# Nanobody variants against the nucleoside triphosphatase NudI

The binder covers a surface of Methanobrevibacter NudI made mostly of beta strands, with contributions from nearby helices and loops. Aromatic and aliphatic side chains share this surface with polar and charged ones.

Target sequence: MNDKWGLTVRGICEIDGEILLLKIRSKSKHDSHKWEIPGGKVKKGEFFDEALRREYLEETGLEIFIENLFDAIQRDYTACKSGEEVKSIQLIMKVNAKSKNVKISAEHEDYKWFSKEEINELYNQDLLSDASKIVFKK

Starting nanobody (VHH) sequence: QLQLVESGGGLVQAGGSLRLSCTASGSTLLMGWFRQGPGKEREFVASIIIPFGMTYYADSVKGRFTISRDNAKNTLYLQMNSLKSEDTAVYYCAALRYATRGYSRFHWGKGTRVTVSS

The predicted pose of the binder on its target:
Amino acid sequence: MNDKWGLTVRGICEIDGEILLLKIRSKSKHDSHKWEIPGGKVKKGEFFDEALRREYLEETGLEIFIENLFDAIQRDYTACKSGEEVKSIQLIMKVNAKSKNVKISAEHEDYKWFSKEEINELYNQDLLSDASKIVFKK
Amino acid sequence: QLQLVESGGGLVQAGGSLRLSCTASGSTLLMGWFRQGPGKEREFVASIIIPFGMTYYADSVKGRFTISRDNAKNTLYLQMNSLKSEDTAVYYCAALRYATRGYSRFHWGKGTRVTVSS
């Protein structure tokens, strides 16, 4: 097994035919001002379901129920500390929430519940983050 | 590029067992099983995240199905015990191919049919 693998988990939450995306704040990422599926890195000692519930609460204020694995992608990155290339897996889960009431964190500048047609338009206009673009590719 | 070949499906009576196999032609990061029953959408069954050794199961199969992998043969297994009629489906192997350039997504096999009779 290779020594350095990252694990990221993201959750697609669909309510009334709309999917929650968060708009990335400008700064530090080449995905600035693009829309992404909520989620984040799995911490050492943390299982991916714990990580997803934690990230959703932190980023959106929503408590979620995790249904199933929806998709998975590989998206590598460069580690800030070592400069080493890190191989990375993103797990894309299907999740549910009881409310559409979102309170975003400082990491994001906006949120919206998008129809599938609107997500297709975001894709066509290159307004999705790199990872979300892979997930929603037609 | 990545080929996934399933085998082991068949007809079995309720309460019985089957073992499905899926051999991948190349390096994979995640392998799993999905299924599609008559008139239903494809649904997740089980997966293993290979670099972490993590397994994940749908609630409907926990305790009855076991996912495992033989690294030397690059083969994924699904041991299905205590089969029920609702387990009747085409079972699809899915895998996340390892990419030397930082992008990859799921690849799918052709499926193997499992029929559970009363």

Nothing here is measured: the structures and outcomes all come from computational prediction. Residues are numbered sequentially along each chain, not by an antibody scheme.

## Candidate 1

Versus the running best, here the starting design, the variant with leucine 29 to glutamine and alanine 99 to tyrosine is probably a far weaker binder. In the binder's first variable loop, Leu29 lies against target Trp5, Gln74 and Ile89. Glutamine keeps Trp5 and hydrogen-bonds to Gln74, but loses Ile89. In the third loop, Tyr99 gives up alanine's backbone hydrogen bond to target Gln74. Either edit could be responsible.

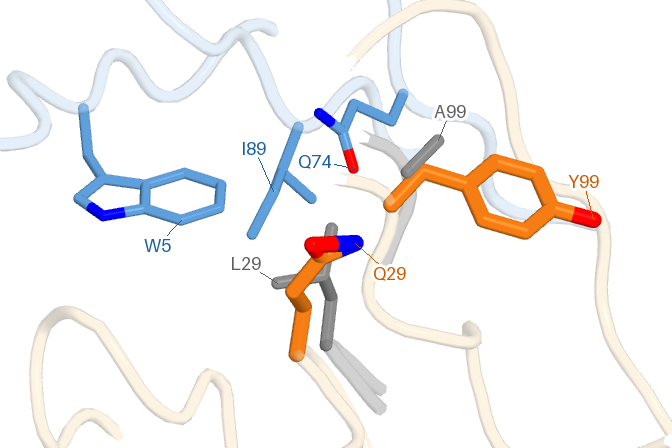
Leucine 29 to glutamine and alanine 99 to tyrosine, with old side chains gray, new ones orange, and target Trp5, Gln74 and Ile89 blue. These views use one predicted model apiece and draw its polar contacts as dashes; the text follows the consensus of the predictions, so the two can differ.

## Candidate 2

What methionine 54 to isoleucine does is boost predicted binding. This second-loop residue initially touches target Leu7 and Phe47, and isoleucine keeps only Phe47. The contacts do not explain the gain, though a less flexible hydrophobic side chain may cost less to hold in place. The edit is carried forward.

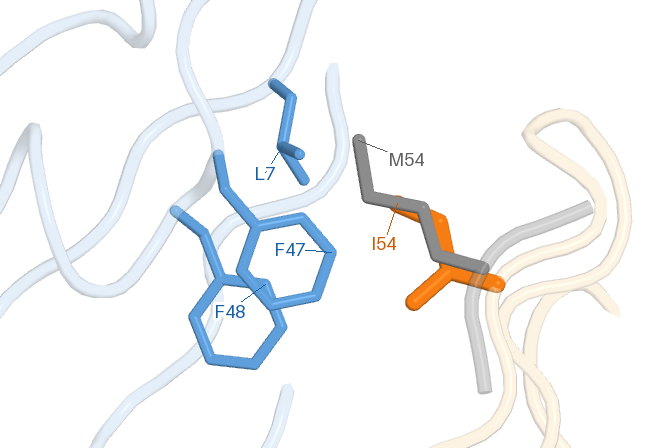
Methionine 54 to isoleucine, with target Leu7, Phe47 and Phe48.

## Candidate 3

Should phenylalanine 52 be changed to glutamine, recognition of the target is expected to deteriorate sharply. The ring, also in the second loop, rests against target strand residues Trp5 and Leu7. Glutamine only grazes target Trp5 and Ile89, suggesting that a polar amide cannot replace the ring's broad hydrophobic face.

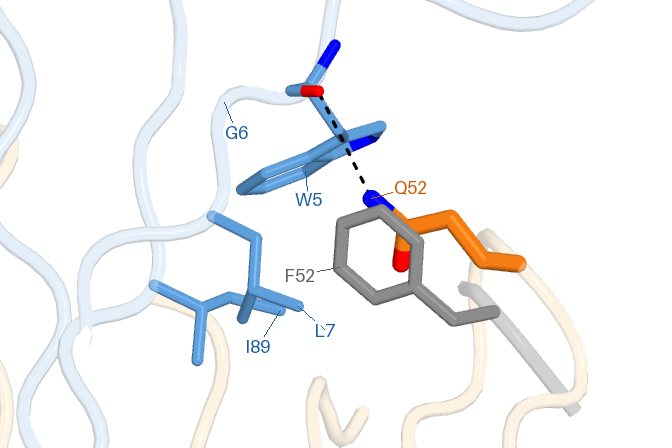
Phenylalanine 52 to glutamine, with target Trp5, Leu7 and Ile89.

## Candidate 4

The edit is tyrosine 98 to proline, and the predicted hold on the target is about as tight as before. In the third loop, Tyr98 meets target Trp5 and Lys87, whereas proline just brushes target Gln74. Binder Leu96 also loses target Ile89. These contacts appear dispensable, and the running best stays.

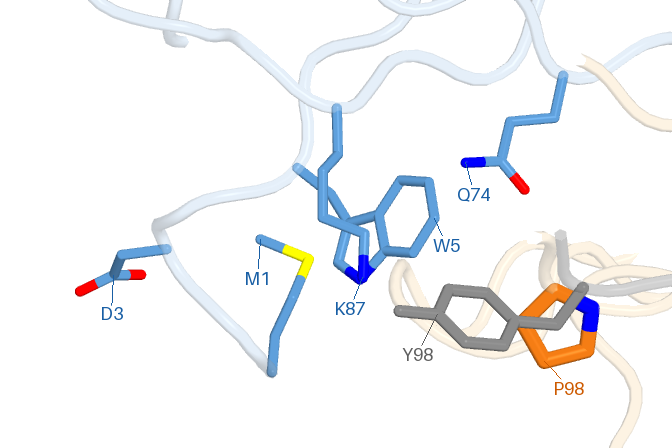
Tyrosine 98 to proline, with target Trp5, Gln74 and Lys87.

## Candidate 5

Tyrosine 98 to arginine leaves the nanobody a roughly equal binder in the prediction. Arginine stays against target Trp5 and trades the contact with target Lys87 for a salt bridge to target Asp3. The new ion pair may do little more than repay the cost of shedding water. The edit is not kept.

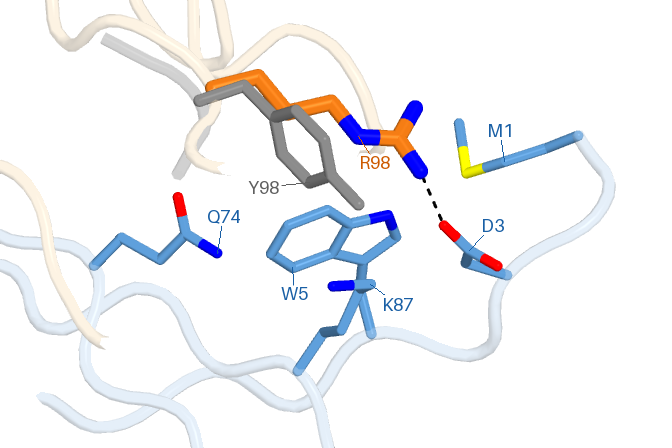
Tyrosine 98 to arginine, with target Asp3, Trp5 and Lys87.

## Candidate 6

Change tyrosine 98 to aspartate and alanine 99 to isoleucine, and predicted binding ends up weaker. Binder Asp98 leaves target Trp5 and forms a salt bridge with target Lys87. Binder Ile99 retains the backbone hydrogen bond to target Gln74 and bonds to Lys87 too. Elsewhere, binder Leu30 and Leu96 lose target Leu69 and Ile89, respectively. The polar gains may not cover the lost packing, but neither edit can be singled out.

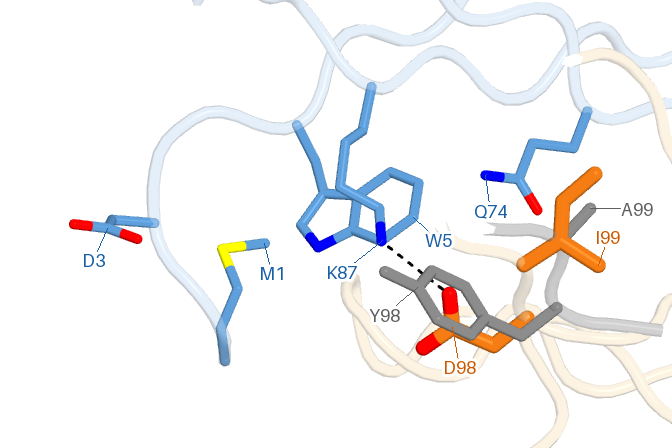
Tyrosine 98 to aspartate and alanine 99 to isoleucine, with target Trp5, Gln74 and Lys87.

## Candidate 7

Versus the running best, the phenylalanine 52 to isoleucine variant is predicted to be much the weaker binder. Where the ring spans target Trp5 and Leu7, isoleucine scarcely reaches Leu7. Hydrophobicity alone seems insufficient here without the ring's reach and flat shape.

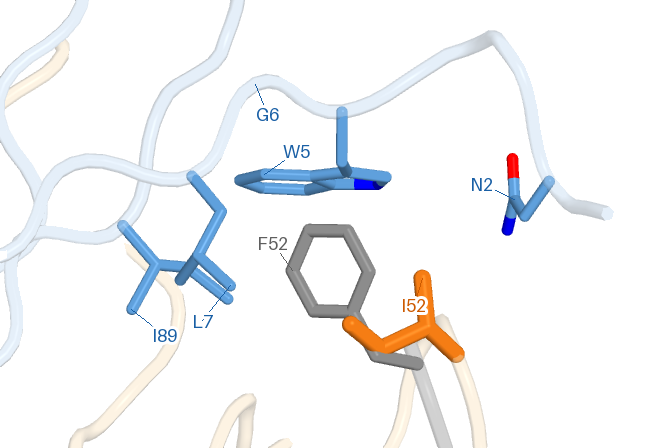
Phenylalanine 52 to isoleucine, with target Trp5, Gly6 and Leu7.

## Candidate 8

What proline 51 to leucine does is reduce modelled binding. Proline, in the second loop, fits against target Trp5 and Ile89. Leucine holds only Trp5, and binder Leu96 loses target Gln74 and Ile89. Binder Arg105 gains a salt bridge to target Asp71, apparently without compensating. Proline's compact ring may fit better or help shape the loop.

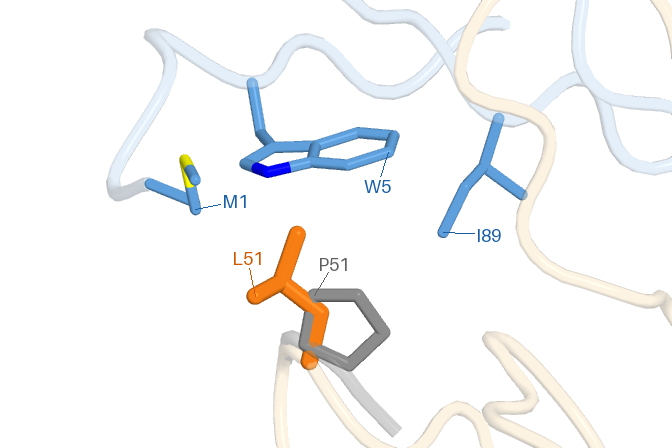
Proline 51 to leucine, with target Met1, Trp5 and Ile89.

## Candidate 9

Should threonine 28 be changed to tyrosine, recognition is expected to continue essentially unaltered. This first-loop threonine has no stable contact with the target, and tyrosine merely skims target Met1. The position probably lies too far out to matter much, and threonine stays.

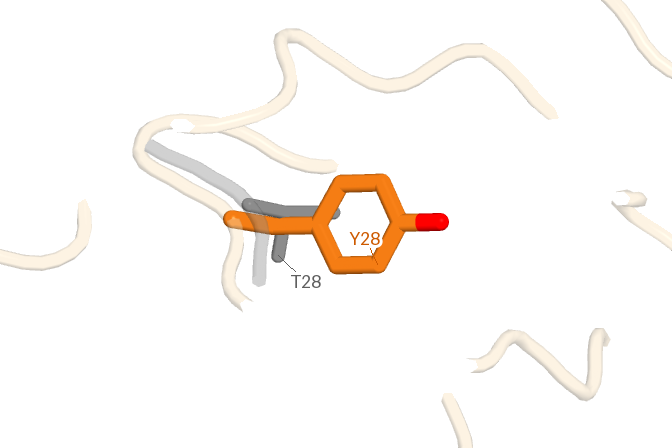
Threonine 28 to tyrosine, with no target residue near enough to draw.

## Candidate 10

With tyrosine 103 changed to serine, the computed hold on the target is neither clearly tighter nor looser. In the third loop, Tyr103 leans on target Arg75 and Ile134, which serine hardly reaches. Binder Gly102 loses its backbone hydrogen bond with target Asp76, while the backbone of binder Thr100 bonds to target Lys87. This ring appears optional, though the running best retains it.

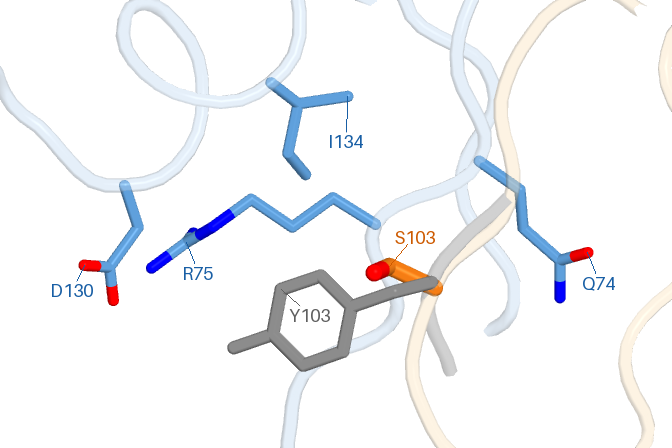
Tyrosine 103 to serine, with target Gln74, Arg75 and Ile134.

## Candidate 11

Isoleucine 54 to methionine together with phenylalanine 106 to leucine leaves predicted binding about equal. Binder residue 54 shifts from target Phe47 to Leu7. At the end of the third loop, Leu106 keeps the ring's contacts with target Asp71 and Ala72 and adds a backbone hydrogen bond with Ala72. Since the first edit undoes an earlier gain, the second may be offsetting it. The pair is not carried forward.

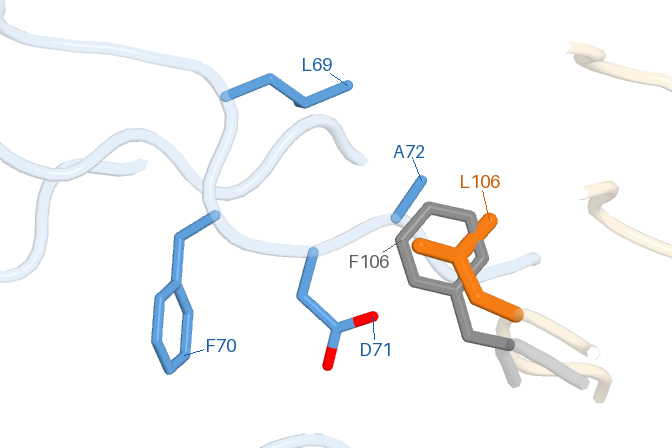
Phenylalanine 106 to leucine, with target Leu69, Asp71 and Ala72.

## Candidate 12

Change tyrosine 56 to phenylalanine and glycine 102 to serine, and the binder ends up far weaker in the prediction. Just past the second loop, Tyr56 contacts target Phe48, Asn68 and Met93; phenylalanine meets Phe48 and Leu69 instead. Binder Ser102 preserves glycine's backbone hydrogen bond with target Asp76. The altered ring contacts may be the cause, but so may the loss of glycine's backbone freedom.

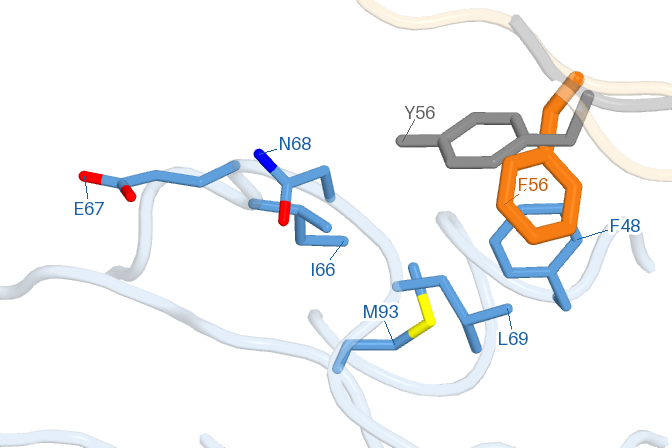
Tyrosine 56 to phenylalanine, with target Phe48, Asn68, Leu69 and Met93.

## Candidate 13

Versus the running best, the isoleucine 49 to proline variant is expected to be a far weaker binder. At the base of the second loop, Ile49 sits against target Leu91. With proline, the binder cannot be placed reliably on the target, so its contacts are unknown. Proline lacks a backbone amide hydrogen and may distort the strand entering the loop.

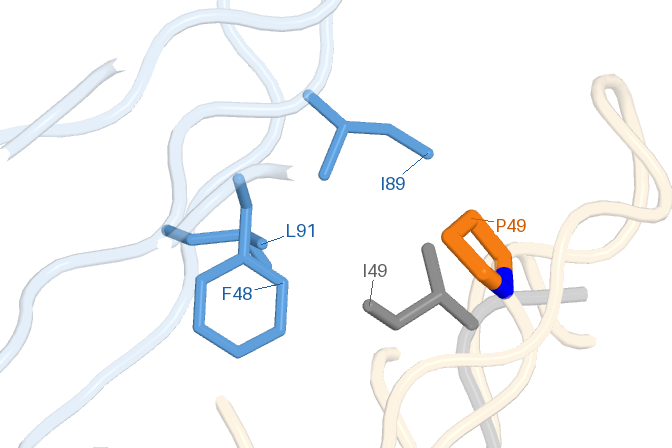
Isoleucine 49 to proline, with target Phe48, Ile89 and Leu91.

## Candidate 14

What phenylalanine 106 to leucine does on its own is boost predicted binding. Both side chains lie against target Asp71 and Ala72, so the local contacts do not explain the gain; the smaller leucine may fit that strand more easily. Elsewhere, binder Tyr103 gains a hydrogen bond to target Lys137, while binder Gly102 loses its bond with target Asp76. Leu106 joins Ile54 in the running best.

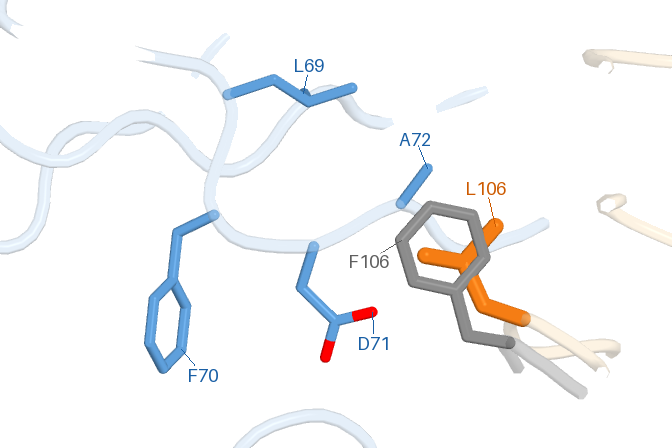
Phenylalanine 106 to leucine, with target Leu69, Phe70, Asp71 and Ala72.

## Candidate 15

Should phenylalanine 52 be changed to leucine, recognition is predicted to deteriorate greatly. Leucine maintains the contact with target Leu7 but loses target Trp5. As with isoleucine, a branched aliphatic side chain seems unable to cover what the ring does.

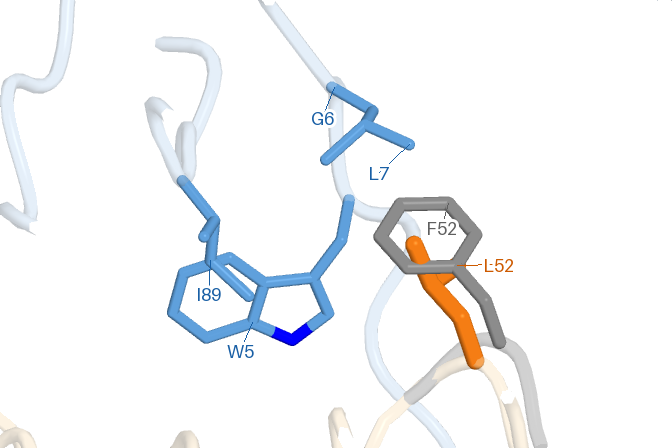
Phenylalanine 52 to leucine, with target Trp5, Leu7 and Ile89.

## Candidate 16

The edit is phenylalanine 52 to lysine, and the modelled hold on the target is far looser. Lysine lies along target Trp5 and hydrogen-bonds to its backbone, but loses target Leu7. Together, the replacements at this position suggest that the side chain must engage Trp5 and Leu7 at once.

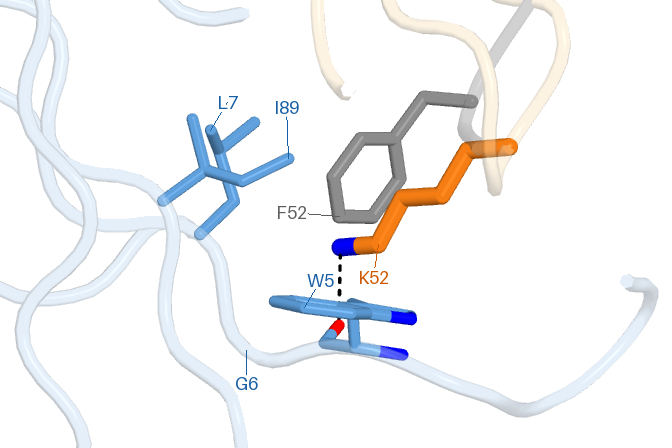
Phenylalanine 52 to lysine, with target Trp5, Gly6 and Leu7.

## Candidate 17

Alanine 99 to serine with threonine 100 to glutamine leaves the nanobody a stronger predicted binder. Serine keeps the backbone hydrogen bond to target Gln74. Threonine's glancing touch on target Lys87 disappears, and glutamine finds no lasting partner. Binder Gly102 regains its backbone bond with target Asp76, while binder Tyr103 loses its bond to target Lys137. The third loop may settle more favorably, but neither edit can be credited alone. Both are kept.

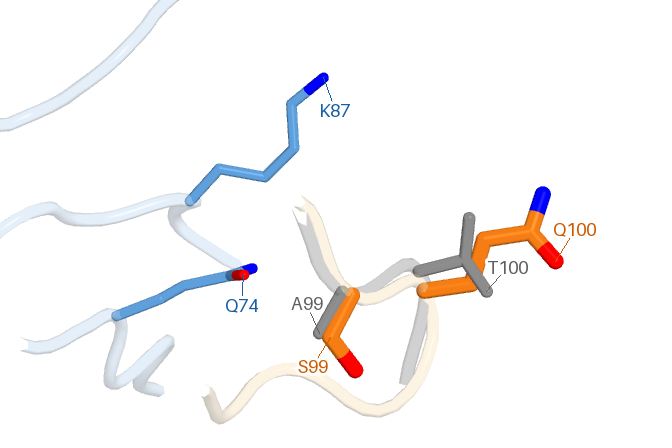
Alanine 99 to serine and threonine 100 to glutamine, with target Gln74 and Lys87.

## The best design

Candidate 17 ranks highest, differing from the start by Ile54, Ser99, Gln100 and Leu106. It is predicted to bind far better than the starting design, and its interface is modelled with confidence.

Final sequence: QLQLVESGGGLVQAGGSLRLSCTASGSTLLMGWFRQGPGKEREFVASIIIPFGITYYADSVKGRFTISRDNAKNTLYLQMNSLKSEDTAVYYCAALRYSQRGYSRLHWGKGTRVTVSS

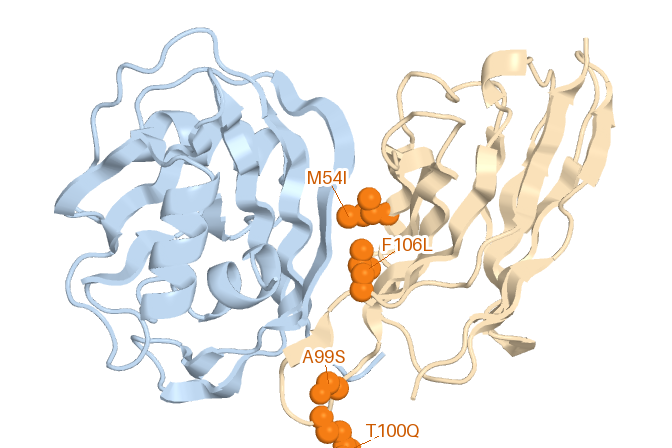
The whole final complex, with the target pale blue, the binder pale orange, and side chains that differ from the start as orange spheres.

## What this target wants from a binder

The predictions favor closely fitted hydrophobic side chains over target Trp5, Leu7, Ile89 and Leu91. The clearest preference is for phenylalanine at binder position 52, spanning Trp5 and Leu7, supported by proline at 51 and isoleucine at 49. They also favor isoleucine over methionine at 54, beside target Phe47 and Phe48, and leucine over phenylalanine at 106, against target Asp71 and Ala72. Binder Leu29 and Tyr56 look worth keeping, although that evidence comes from paired edits.

The third loop supplies backbone hydrogen bonds, from binder Ser99 and Ser104 to target Gln74 and from binder Gly102 to target Asp76. The favored designs have a small residue at 99, with Ser99 and Gln100 together ranking best. Binder positions 28, 98 and 103 tolerate the single edits tried, without gaining from them.

The predictions argue against proline at binder position 49, leucine at 51, aliphatic, polar or charged replacements at 52 and, less certainly, bulk at 99. They favor preserving the hydrophobic fit over adding salt bridges, which accompany none of the predicted gains.